# An antibody Fv against the charged face of an archaeal MoaD/ThiS family protein

This site on an archaeal MoaD/ThiS family protein mixes acidic and basic side chains with exposed isoleucines and valines, spread over strands, loops and a helix. A binder has to cover the nonpolar patches while compensating the neighboring charges and backbone groups for the water they lose.

Target sequence: MLIMKIKLLYDRGEKIIEVDKDVKVRDILERAGINTETVIVKKDGNIVTEEEELKTGDIIEAVRIISGG

Starting Fv: VH: EVQLVESGGDLVKPGGSLKLSCAASGFRLRLYFTSWVRQTPDKRLEWVATISTYKANIYYPDTVKGRFTISRDNAKNTLYLQMSSLKSEDTAMYYCTRRNDDYSDENGLTDYWGQGTSVTVSS VL: NIMMTQSPSSLAVSAGEKVTMNCKSSQSLFDDDFGKNFLAWYQQKPGQSPKLLIYWASTRASGVPDRFTGSGSGTDFTLTISSVQTEDLAVYYCHQYLDPPGFTFGGGTKLEIK

Folding the sequences together gives this model.
């Protein structure tokens, strides 16, 4: 399949994002308007980098890293 | 605010050519699947062309393959449809659309369609 | 391509009545990975561009009144308007977005208000 469907969890919401095959986590964050400096990304419960490759059906969680004040 | 504005529709003779434009604002075309969809006089909606996101993969139905070319200019944020070898059955209102694949249960979503540009192919 | 068939092609009702229209796809629109039917309904009022009404078969788009209900799964889908209003005069299209290269629409159901 040339198209991937990725589930993104961010700010207590979820989105299904359609993108080309072989895009990376950073592309999903860019699509969602998320500054990569403000989040940690998890895939299957594991912290991954913005260079992590994705496949259709992957669930990506972007967790804000804003420290408590 | 997201907007799509089509232009370039005209009256052309069979066998002629025409280039449609769709100016996009409020989002970057590179990030979304965008399409041309036409509505024929009998009100049927027909998909015409799609260009994908980062890889710019291009898709056509058999009815227009070889005659129509979708393209985009990311710097101008403009989508194009080059039509050639036009036939009377190509007469339609041509819409550019952003396929909204940011579906969310939280807030509800909407799609974006331009106002359309009219193409008439007639002797 | 996934073919989409709508019925009826047209109908007319009085305001306040319930209407039901149907959409059938040539292949299942249910995606196992997401647990969702990739089926949308569009409303097109006279002189306007199509507007998204329902997505994932049953989820209302932003600003859509709750008298509009989408239902069904797999290959058989239904749009119901529980109490038709005069502003609901439109053509309604179903649309599959499971197979993006061949985005397809049903032939439409024209709703008229007596």
């Amino acid at each position: 399949m040339l198209i991937m469907k990725i589930k993104l969890l961010y700010d207590r919401g979820e989105k299904i994002i359609e993108v080309d095959k072989d895009v990376k986590v950073r592309d999903i964050l860019e699509r969602a308007g998320i500054n990569t400096e403000t989040v940690i990304v998890k895939k299957d419960g594991n912290i991954v980098t913005e260079e992590e490759e994705l496949k259709t059906g992957d669930i990506i969680e972007a967790v804000r890293i804003i420290s408590g004040g | 605010e997201v907007q799509l504005v089509e232009s370039g529709g005209d009256l052309v003779k069979p066998g002629g050519s025409l280039k449609l434009s769709c100016a996009a604002s409020g989002f970057r075309l590179r990030l979304y699947f965008t399409s041309w969809v036409r509505q024929t006089p009998d009100k049927r909606l027909e998909w015409v062309a799609t260009i994908s996101t980062y890889k710019a993969n291009i898709y056509y139905p058999d009815t227009v393959k070889g005659r129509f070319t979708i393209s985009r200019d990311n710097a101008k944020n403009t989508l194009y449809l080059q039509m050639s070898s036009l036939k009377s059955e190509d007469t339609a209102m041509y819409y550019c659309t952003r396929r909204n694949d940011d579906y969310s249960d939280e807030n509800g979503l909407t799609d974006y369609w331009g106002q359309g540009t009219s193409v008439t192919v007639s002797s | 391509n996934i073919m989409m068939t709508q019925s009826p092609s047209s109908l007319a009702v009085s305001a306040g009545e319930k209407v039901t229209m149907n959409c059938k796809s040539s292949q299942s629109l249910f995606d196992d990975d997401f647990g969702k039917n990739f089926l949308a309904w569009y409303q097109q009022k006279p002189g306007q561009s199509p507007k998204l009404l329902i997505y994932w078969a049953s989820t209302r788009a932003s600003g859509v009144p709750d008298r509009f209900t989408g239902s069904g799964s797999g290959t058989d889908f239904t749009l119901t308007i529980s109490s038709v209003q005069t502003e609901d005069l439109a053509v309604y299209y179903c649309h599959q977005y499971l197979d993006p290269p061949g985005f397809t629409f049903g032939g439409g159901t024209k709703l008229e208000i007596k």

Everything said here about structures and binding comes from computational prediction, not measurement. Numbering is sequential along each chain. Binder residues are labelled heavy or light, and all others belong to the target. Each variant is made from, and compared with, the best design so far, called the parent sequence.

## The Asp20 region, the helix and the Lys5 strand

Heavy Ser52Arg/Tyr54Val changes a serine that hydrogen bonds to target Asp20 and a tyrosine that lies against Val23 and Asp27. The model says the pair weakens the interface, and it finds no reliable pose. Arginine may be too long for the serine's place, though the two effects cannot be separated.

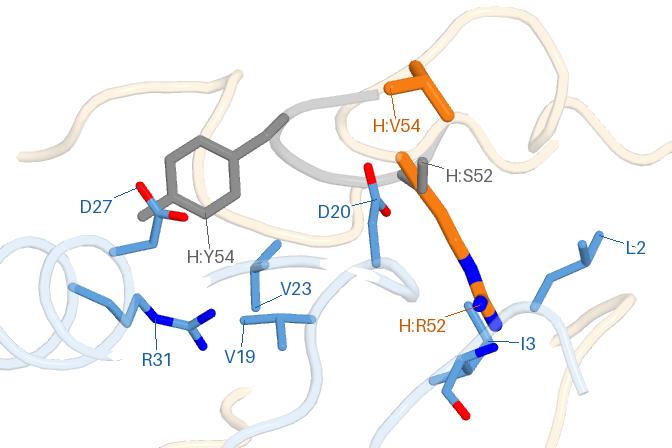
Heavy Ser52Arg/Tyr54Val laid onto the parent pose near Asp20, Val23 and Asp27, with old side chains gray, new ones orange and target residues blue. These views use one predicted model apiece and draw its polar contacts as dashes; the description keeps to bonds found in a majority of the models.

Heavy Ser104His comes with light Phe34Tyr/Leu98Val. The serine grazes Glu14 and Lys15, the phenylalanine covers Lys5, Ile6, Lys7, Ile16 and Gly57, and the leucine's backbone bonds to Lys5. This variant is predicted to underperform the parent sequence. Its placement is uncertain, so contacts cannot explain why.

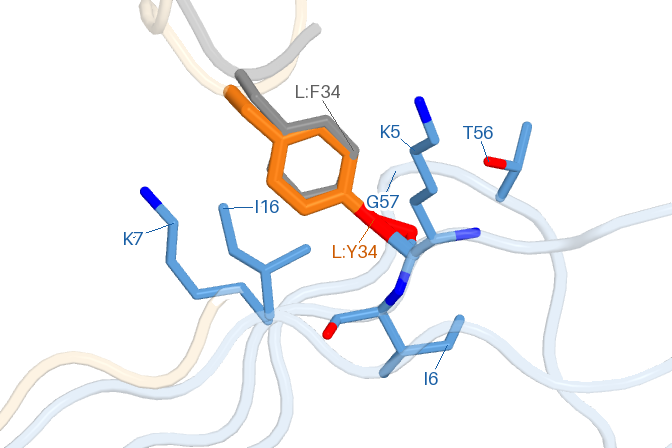
Light Phe34Tyr beside Lys5, Lys7, Ile16 and Gly57.

Heavy Tyr54Phe/Ser104Asp removes a hydroxyl that bonds to the Asp27 backbone and puts a charge on the position grazing Glu14 and Lys15. Predicted binding improves, and both mutations are carried forward. The phenylalanine rests on Asp27 and Glu30, the aspartate only brushes Glu14, and heavy Asp102 gains a backbone-to-backbone hydrogen bond with Ile16. Either the resettled ring or that new bond could be responsible.

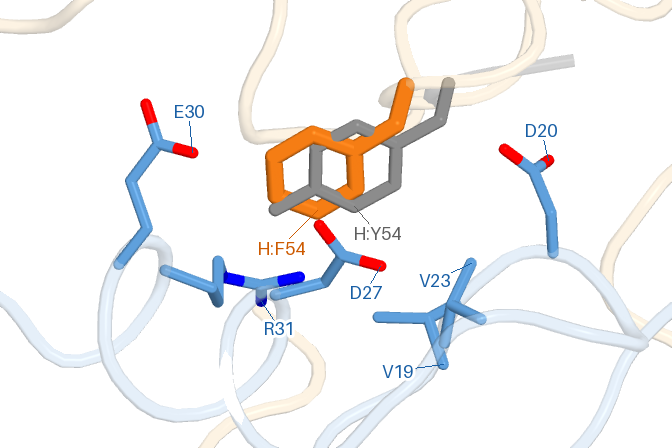
Heavy Tyr54Phe near Val23, Asp27 and Glu30.

In heavy Leu31Val/Lys55Asp/Asp101Leu/Asp104His, the leucine being replaced contacts Glu30 and Arg31, and the lysine Asp20 and Val23. Heavy Asp101 forms a salt bridge with Arg31, while heavy Asp104 brushes Glu14. The forecast is a large impairment, with no dependable pose. Losing the salt bridge and placing an acid beside Asp20 are both plausible causes.

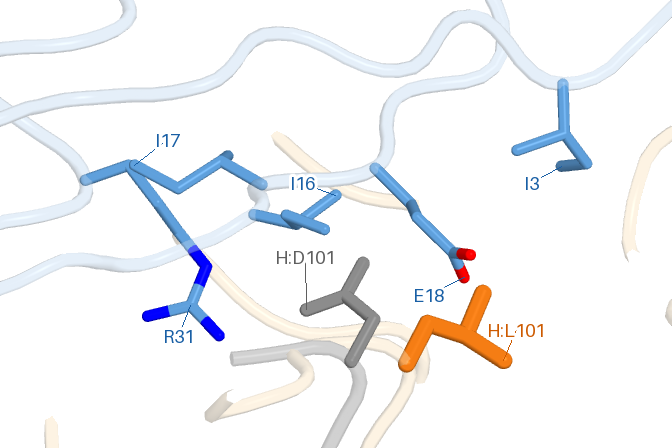
Heavy Asp101Leu near Ile17, Glu18 and Arg31.

Heavy Asn57Glu/Gly108Pro alters an asparagine that just reaches Asp20 and a glycine with no lasting target contact. The model says the interface is about as good as before, and the parent sequence is retained. Neither new residue engages the target steadily, which probably explains the tolerance.

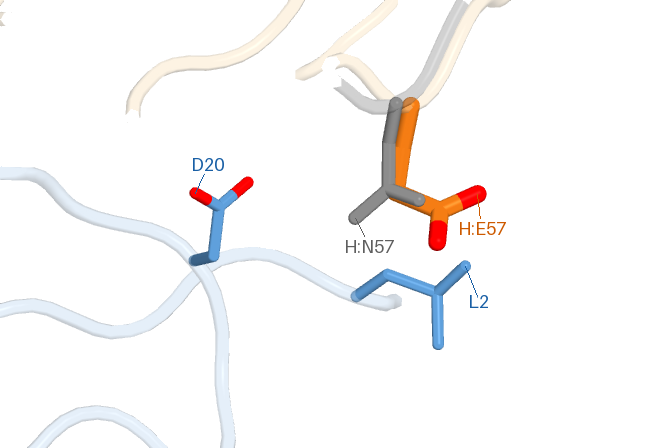
Heavy Asn57Glu with Leu2 and Asp20.

Heavy Leu31Glu/Lys55Tyr/Tyr103Asp comes with light Phe34Val. The old residues touch, respectively, the helix, Asp20 and Val23, Lys15, and the patch formed by Lys5, Ile16 and Gly57. The variant is predicted to fall far below the parent sequence and cannot be placed reliably. A new acid near Glu30 and poorer coverage of Ile16 may both contribute.

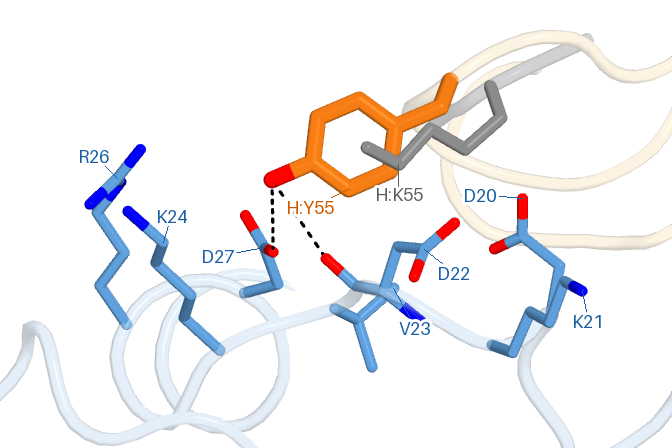
Heavy Lys55Tyr near Asp20, Asp22 and Val23.

Heavy Phe54Ser with light Pro101Thr replaces the ring on Asp27 and Glu30 and a proline on Ile3. Computed binding deteriorates sharply, and no convincing pose emerges. Both mutations trade nonpolar surface for a small polar group, which may loosen two parts of the interface at once.

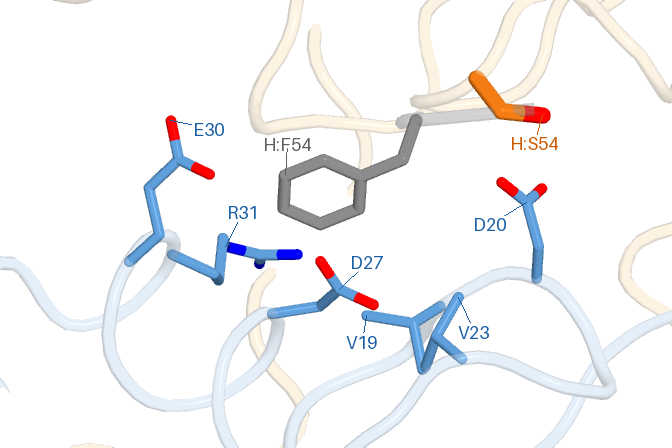
Heavy Phe54Ser laid onto the parent pose near Val23, Asp27 and Glu30.

Heavy Ser52Asn/Phe54Tyr enlarges the hydrogen bond partner of Asp20 and restores the original tyrosine against Asp27. The prediction is a severe impairment, without a trustworthy pose. Because tyrosine fits the starting interface, suspicion falls on the asparagine, although it is not tested alone.

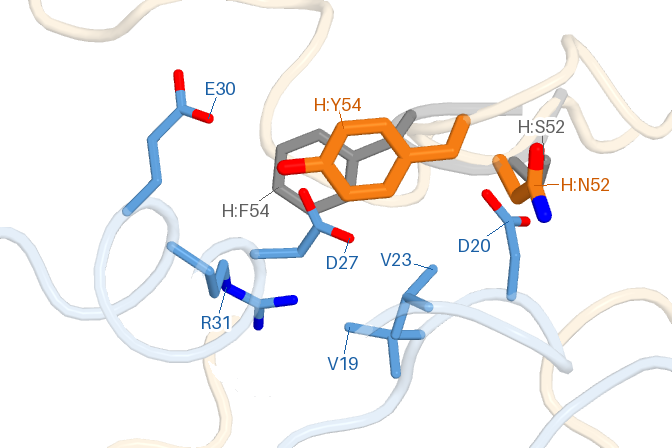
Heavy Ser52Asn/Phe54Tyr laid onto the parent pose near Asp20 and Asp27.

## Packing against Glu30, Ile16 and Ile3

Heavy Leu31Gly with light Phe34Met removes the side chain on Glu30 and Arg31 and swaps the ring on Lys5, Ile16 and Gly57 for a flexible chain. The model says this weakens the interface. Glycine keeps only the backbone bond to Arg31, and methionine misses Gly57. The heavy Arg28 salt bridge to Glu30 and the heavy Asp102 bond to Ile16 also disappear, suggesting that packing holds nearby polar contacts in place.

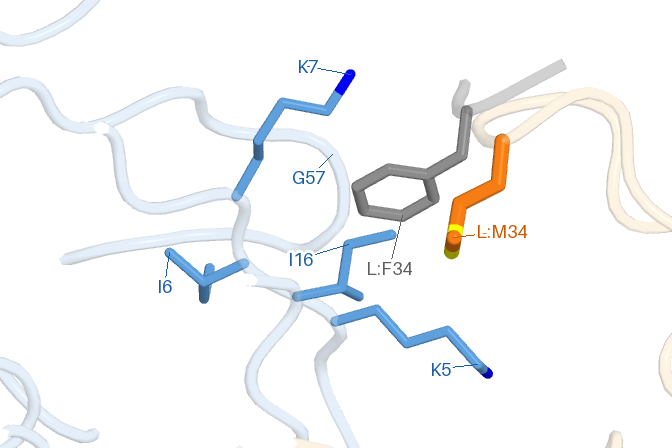
Light Phe34Met with Lys5, Ile16 and Gly57.

Heavy Leu31Phe/Phe54Ile/Asp102Gly/Tyr103Arg changes two residues on the helix and two against Lys15. This binder is predicted to underperform the parent sequence. Most contacts survive, but the isoleucine does not reach Glu30, and the glycine loses Lys15 while keeping its backbone bond to Ile16. Thinner packing is a likely cause.

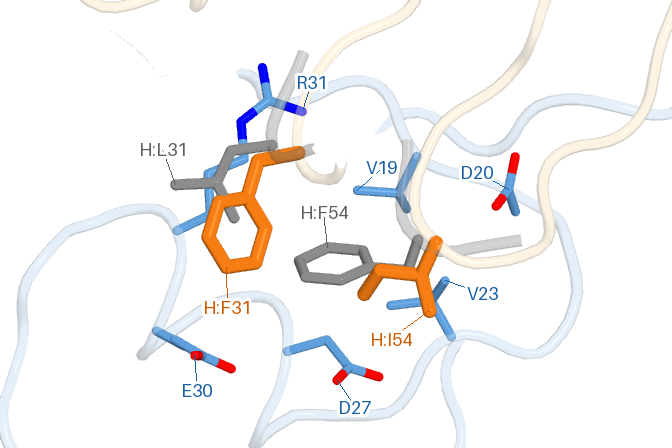
Heavy Leu31Phe/Phe54Ile near Asp27, Glu30 and Arg31.

Heavy Phe33Asn/Tyr103His with light Phe34Leu replaces three aromatic residues: the first on Ile3, Glu18 and Val19, the second on Lys15, and the third on Lys5, Ile16 and Gly57. Modelled binding deteriorates. Asparagine and histidine make only glancing contacts, and leucine misses Gly57. Heavy Phe54 also loses Glu30 and heavy Asp102 its bond to Ile16, so the loosening appears to spread.

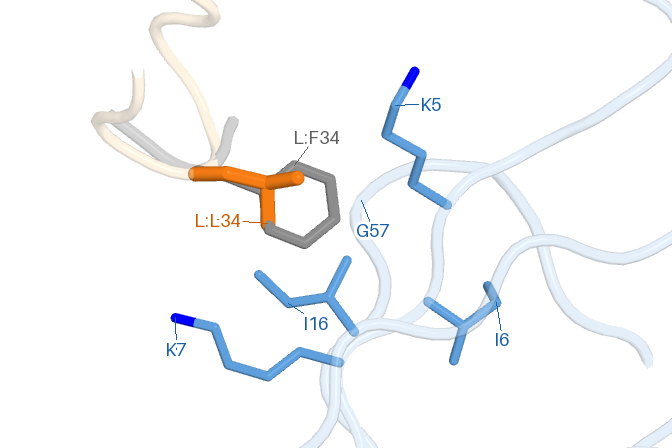
Light Phe34Leu with Lys5, Ile16 and Gly57.

Heavy Phe33Leu/Tyr103Phe/Gly108Pro with light Pro101Val changes the same two heavy chain rings, a glycine clear of the target, and the proline on Ile3. The prediction is an improvement, and all four mutations enter the parent sequence. Leucine and valine both sit on Ile3, while the new phenylalanine skims Ile16. Heavy Phe54 gains Val23 and light Asp31 forms a salt bridge with Lys5, although heavy Tyr59 leaves Leu2 and light Phe38 leaves Lys5. Nonpolar repacking around Ile3 may help, but no single mutation can be credited.

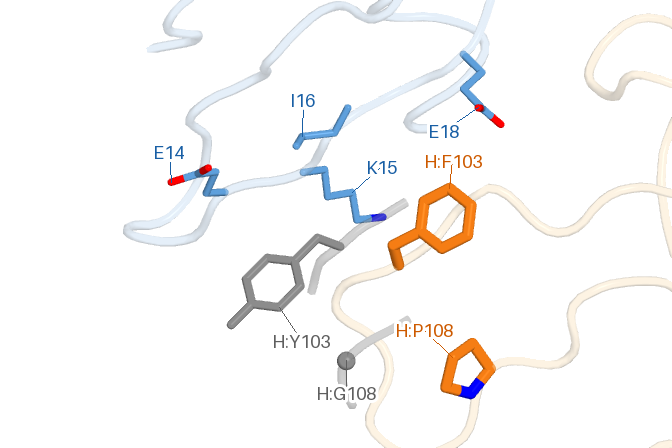
Heavy Tyr103Phe/Gly108Pro near Lys15, Ile16 and Glu18.

## CDR-H3, CDR-L1 and the Glu14 to Ile16 strand

Heavy Ile58Thr/Arg99Pro/Glu106Gly comes with light Phe38Tyr. Of the old residues, only the arginine has a steady contact, a salt bridge with Glu18. Predicted binding improves, and all four are kept. That bridge is gone, as is the one from light Asp31, but heavy Gly106 now pairs its backbone with those of Glu14 and Ile16. Light Tyr38 meets Lys5, and new hydrogen bonds join heavy Asp101 to Lys15 and heavy Lys55 to Lys21. Glycine's flexibility, and the removal of an acid near Glu14, may let the loop lie along the strand.

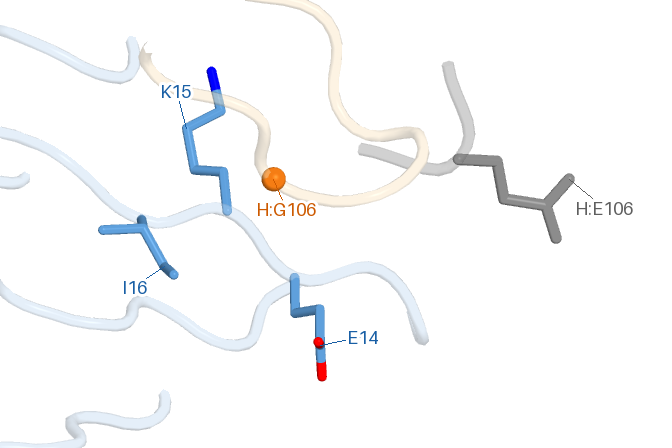
Heavy Glu106Gly beside Glu14, Lys15 and Ile16, with the old binder laid onto the new pose.

Heavy Leu109Ala/Thr110Ile with light Asp32Ser changes three residues that make no stable target contact. The model says the set strengthens the interface, and it becomes the parent sequence. The new residues also stay off the target, but heavy Asp105 gains backbone pairing with Glu14 and heavy Asp101 settles against Lys15, while light Pro100 leaves Lys5. The effect is presumably indirect, through loop shape.

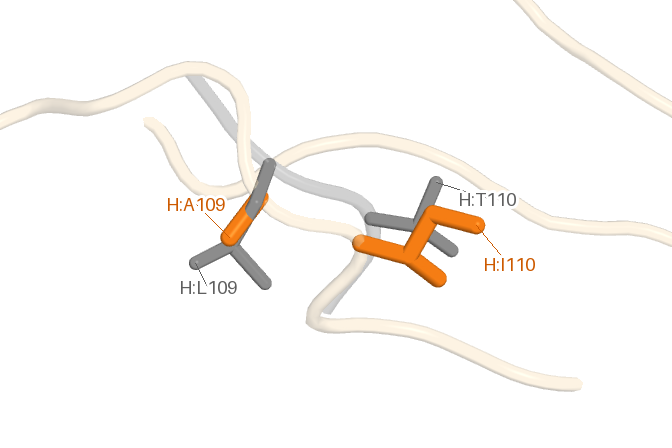
Heavy Leu109Ala/Thr110Ile, with no target residue close enough to draw.

Heavy Tyr32Glu/Lys55Tyr/Asp104Lys comes with light Tyr38Gln. In that order, the old residues lie on Arg31, lie on Asp20 and Asp22, graze Gly13 and Glu14, and lie on Lys5. This variant is predicted to perform far below the parent sequence. The glutamate forms a salt bridge with Arg31 and the new tyrosine contacts Asp20 and Val23, but lysine and glutamine find no steady partner. Heavy Asp105 loses its Glu14 pairing and light Trp56 loses Ile16. The added bridge apparently cannot offset losses along the strands.

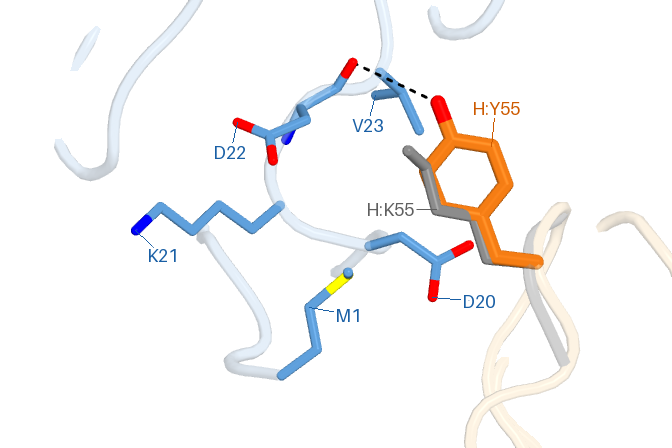
Heavy Lys55Tyr among Asp20, Lys21, Asp22 and Val23.

Heavy Leu33Gln/Pro108Leu with light Asp33Lys/Phe34Leu alters the heavy chain's cover over Ile3 and Glu18 and the light chain's over Gly57, Ile16 and Lys5 through Lys7. Computed binding deteriorates greatly, leaving no reliable pose. A polar group at Ile3, a positive charge near target lysines and the missing ring are all possible causes.

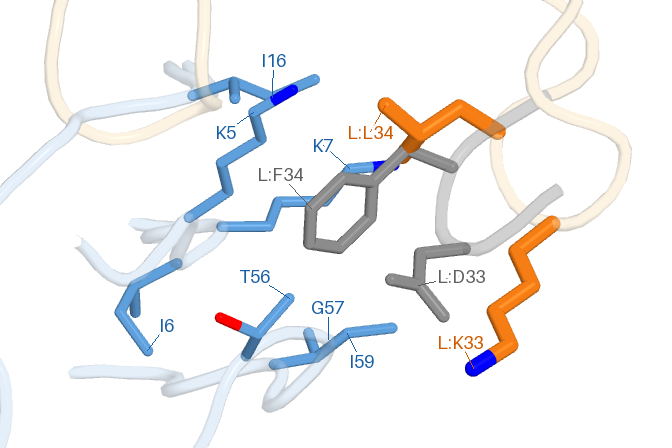
Light Asp33Lys/Phe34Leu laid onto the parent pose near Lys5, Lys7, Ile16 and Gly57.

## The whole interface

The best design carries heavy Phe33Leu/Tyr54Phe/Ile58Thr/Arg99Pro/Tyr103Phe/Ser104Asp/Glu106Gly/Gly108Pro/Leu109Ala/Thr110Ile and light Asp32Ser/Phe38Tyr/Pro101Val. It is predicted to bind far better than the starting Fv, and its interface is modelled with confidence.

Final Fv: VH: EVQLVESGGDLVKPGGSLKLSCAASGFRLRLYLTSWVRQTPDKRLEWVATISTFKANTYYPDTVKGRFTISRDNAKNTLYLQMSSLKSEDTAMYYCTRPNDDFDDGNPAIDYWGQGTSVTVSS VL: NIMMTQSPSSLAVSAGEKVTMNCKSSQSLFDSDFGKNYLAWYQQKPGQSPKLLIYWASTRASGVPDRFTGSGSGTDFTLTISSVQTEDLAVYYCHQYLDPVGFTFGGGTKLEIK

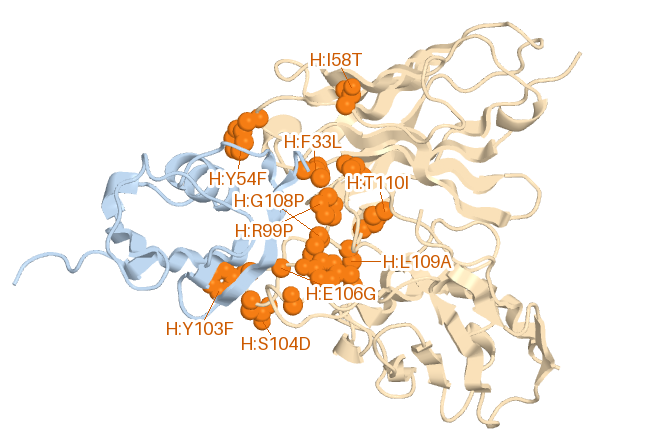
The final complex, with the target pale blue, the binder pale orange and side chains that differ from the start as orange spheres.

At Asp20 and the helix, the predictions favor small hydroxyl side chains at heavy 52 and 53, phenylalanine at heavy 54, lysine at heavy 55 and leucine at heavy 31. Opposite charges flank this packing: heavy Arg28 and Arg30 meet Glu30, and heavy Asp101 meets Lys15 and Arg31.

On the strands, they favor nonpolar residues around Ile3, such as heavy Leu33 and light Pro100, and aromatic cover over Lys5 and Ile16 from light Phe34, Tyr38 and Trp56. They also favor a CDR-H3 that pairs its backbone with Glu14 and Ile16 through heavy Asp105 and Gly106, even without the salt bridge to Glu18.

The predictions disfavor variants that enlarge heavy Ser52, remove the ring at heavy 54, make heavy 33 polar, or replace heavy Leu31, heavy Lys55 or light Phe34. Each of those mutations comes with others, so these cautions are inferred from recurring patterns.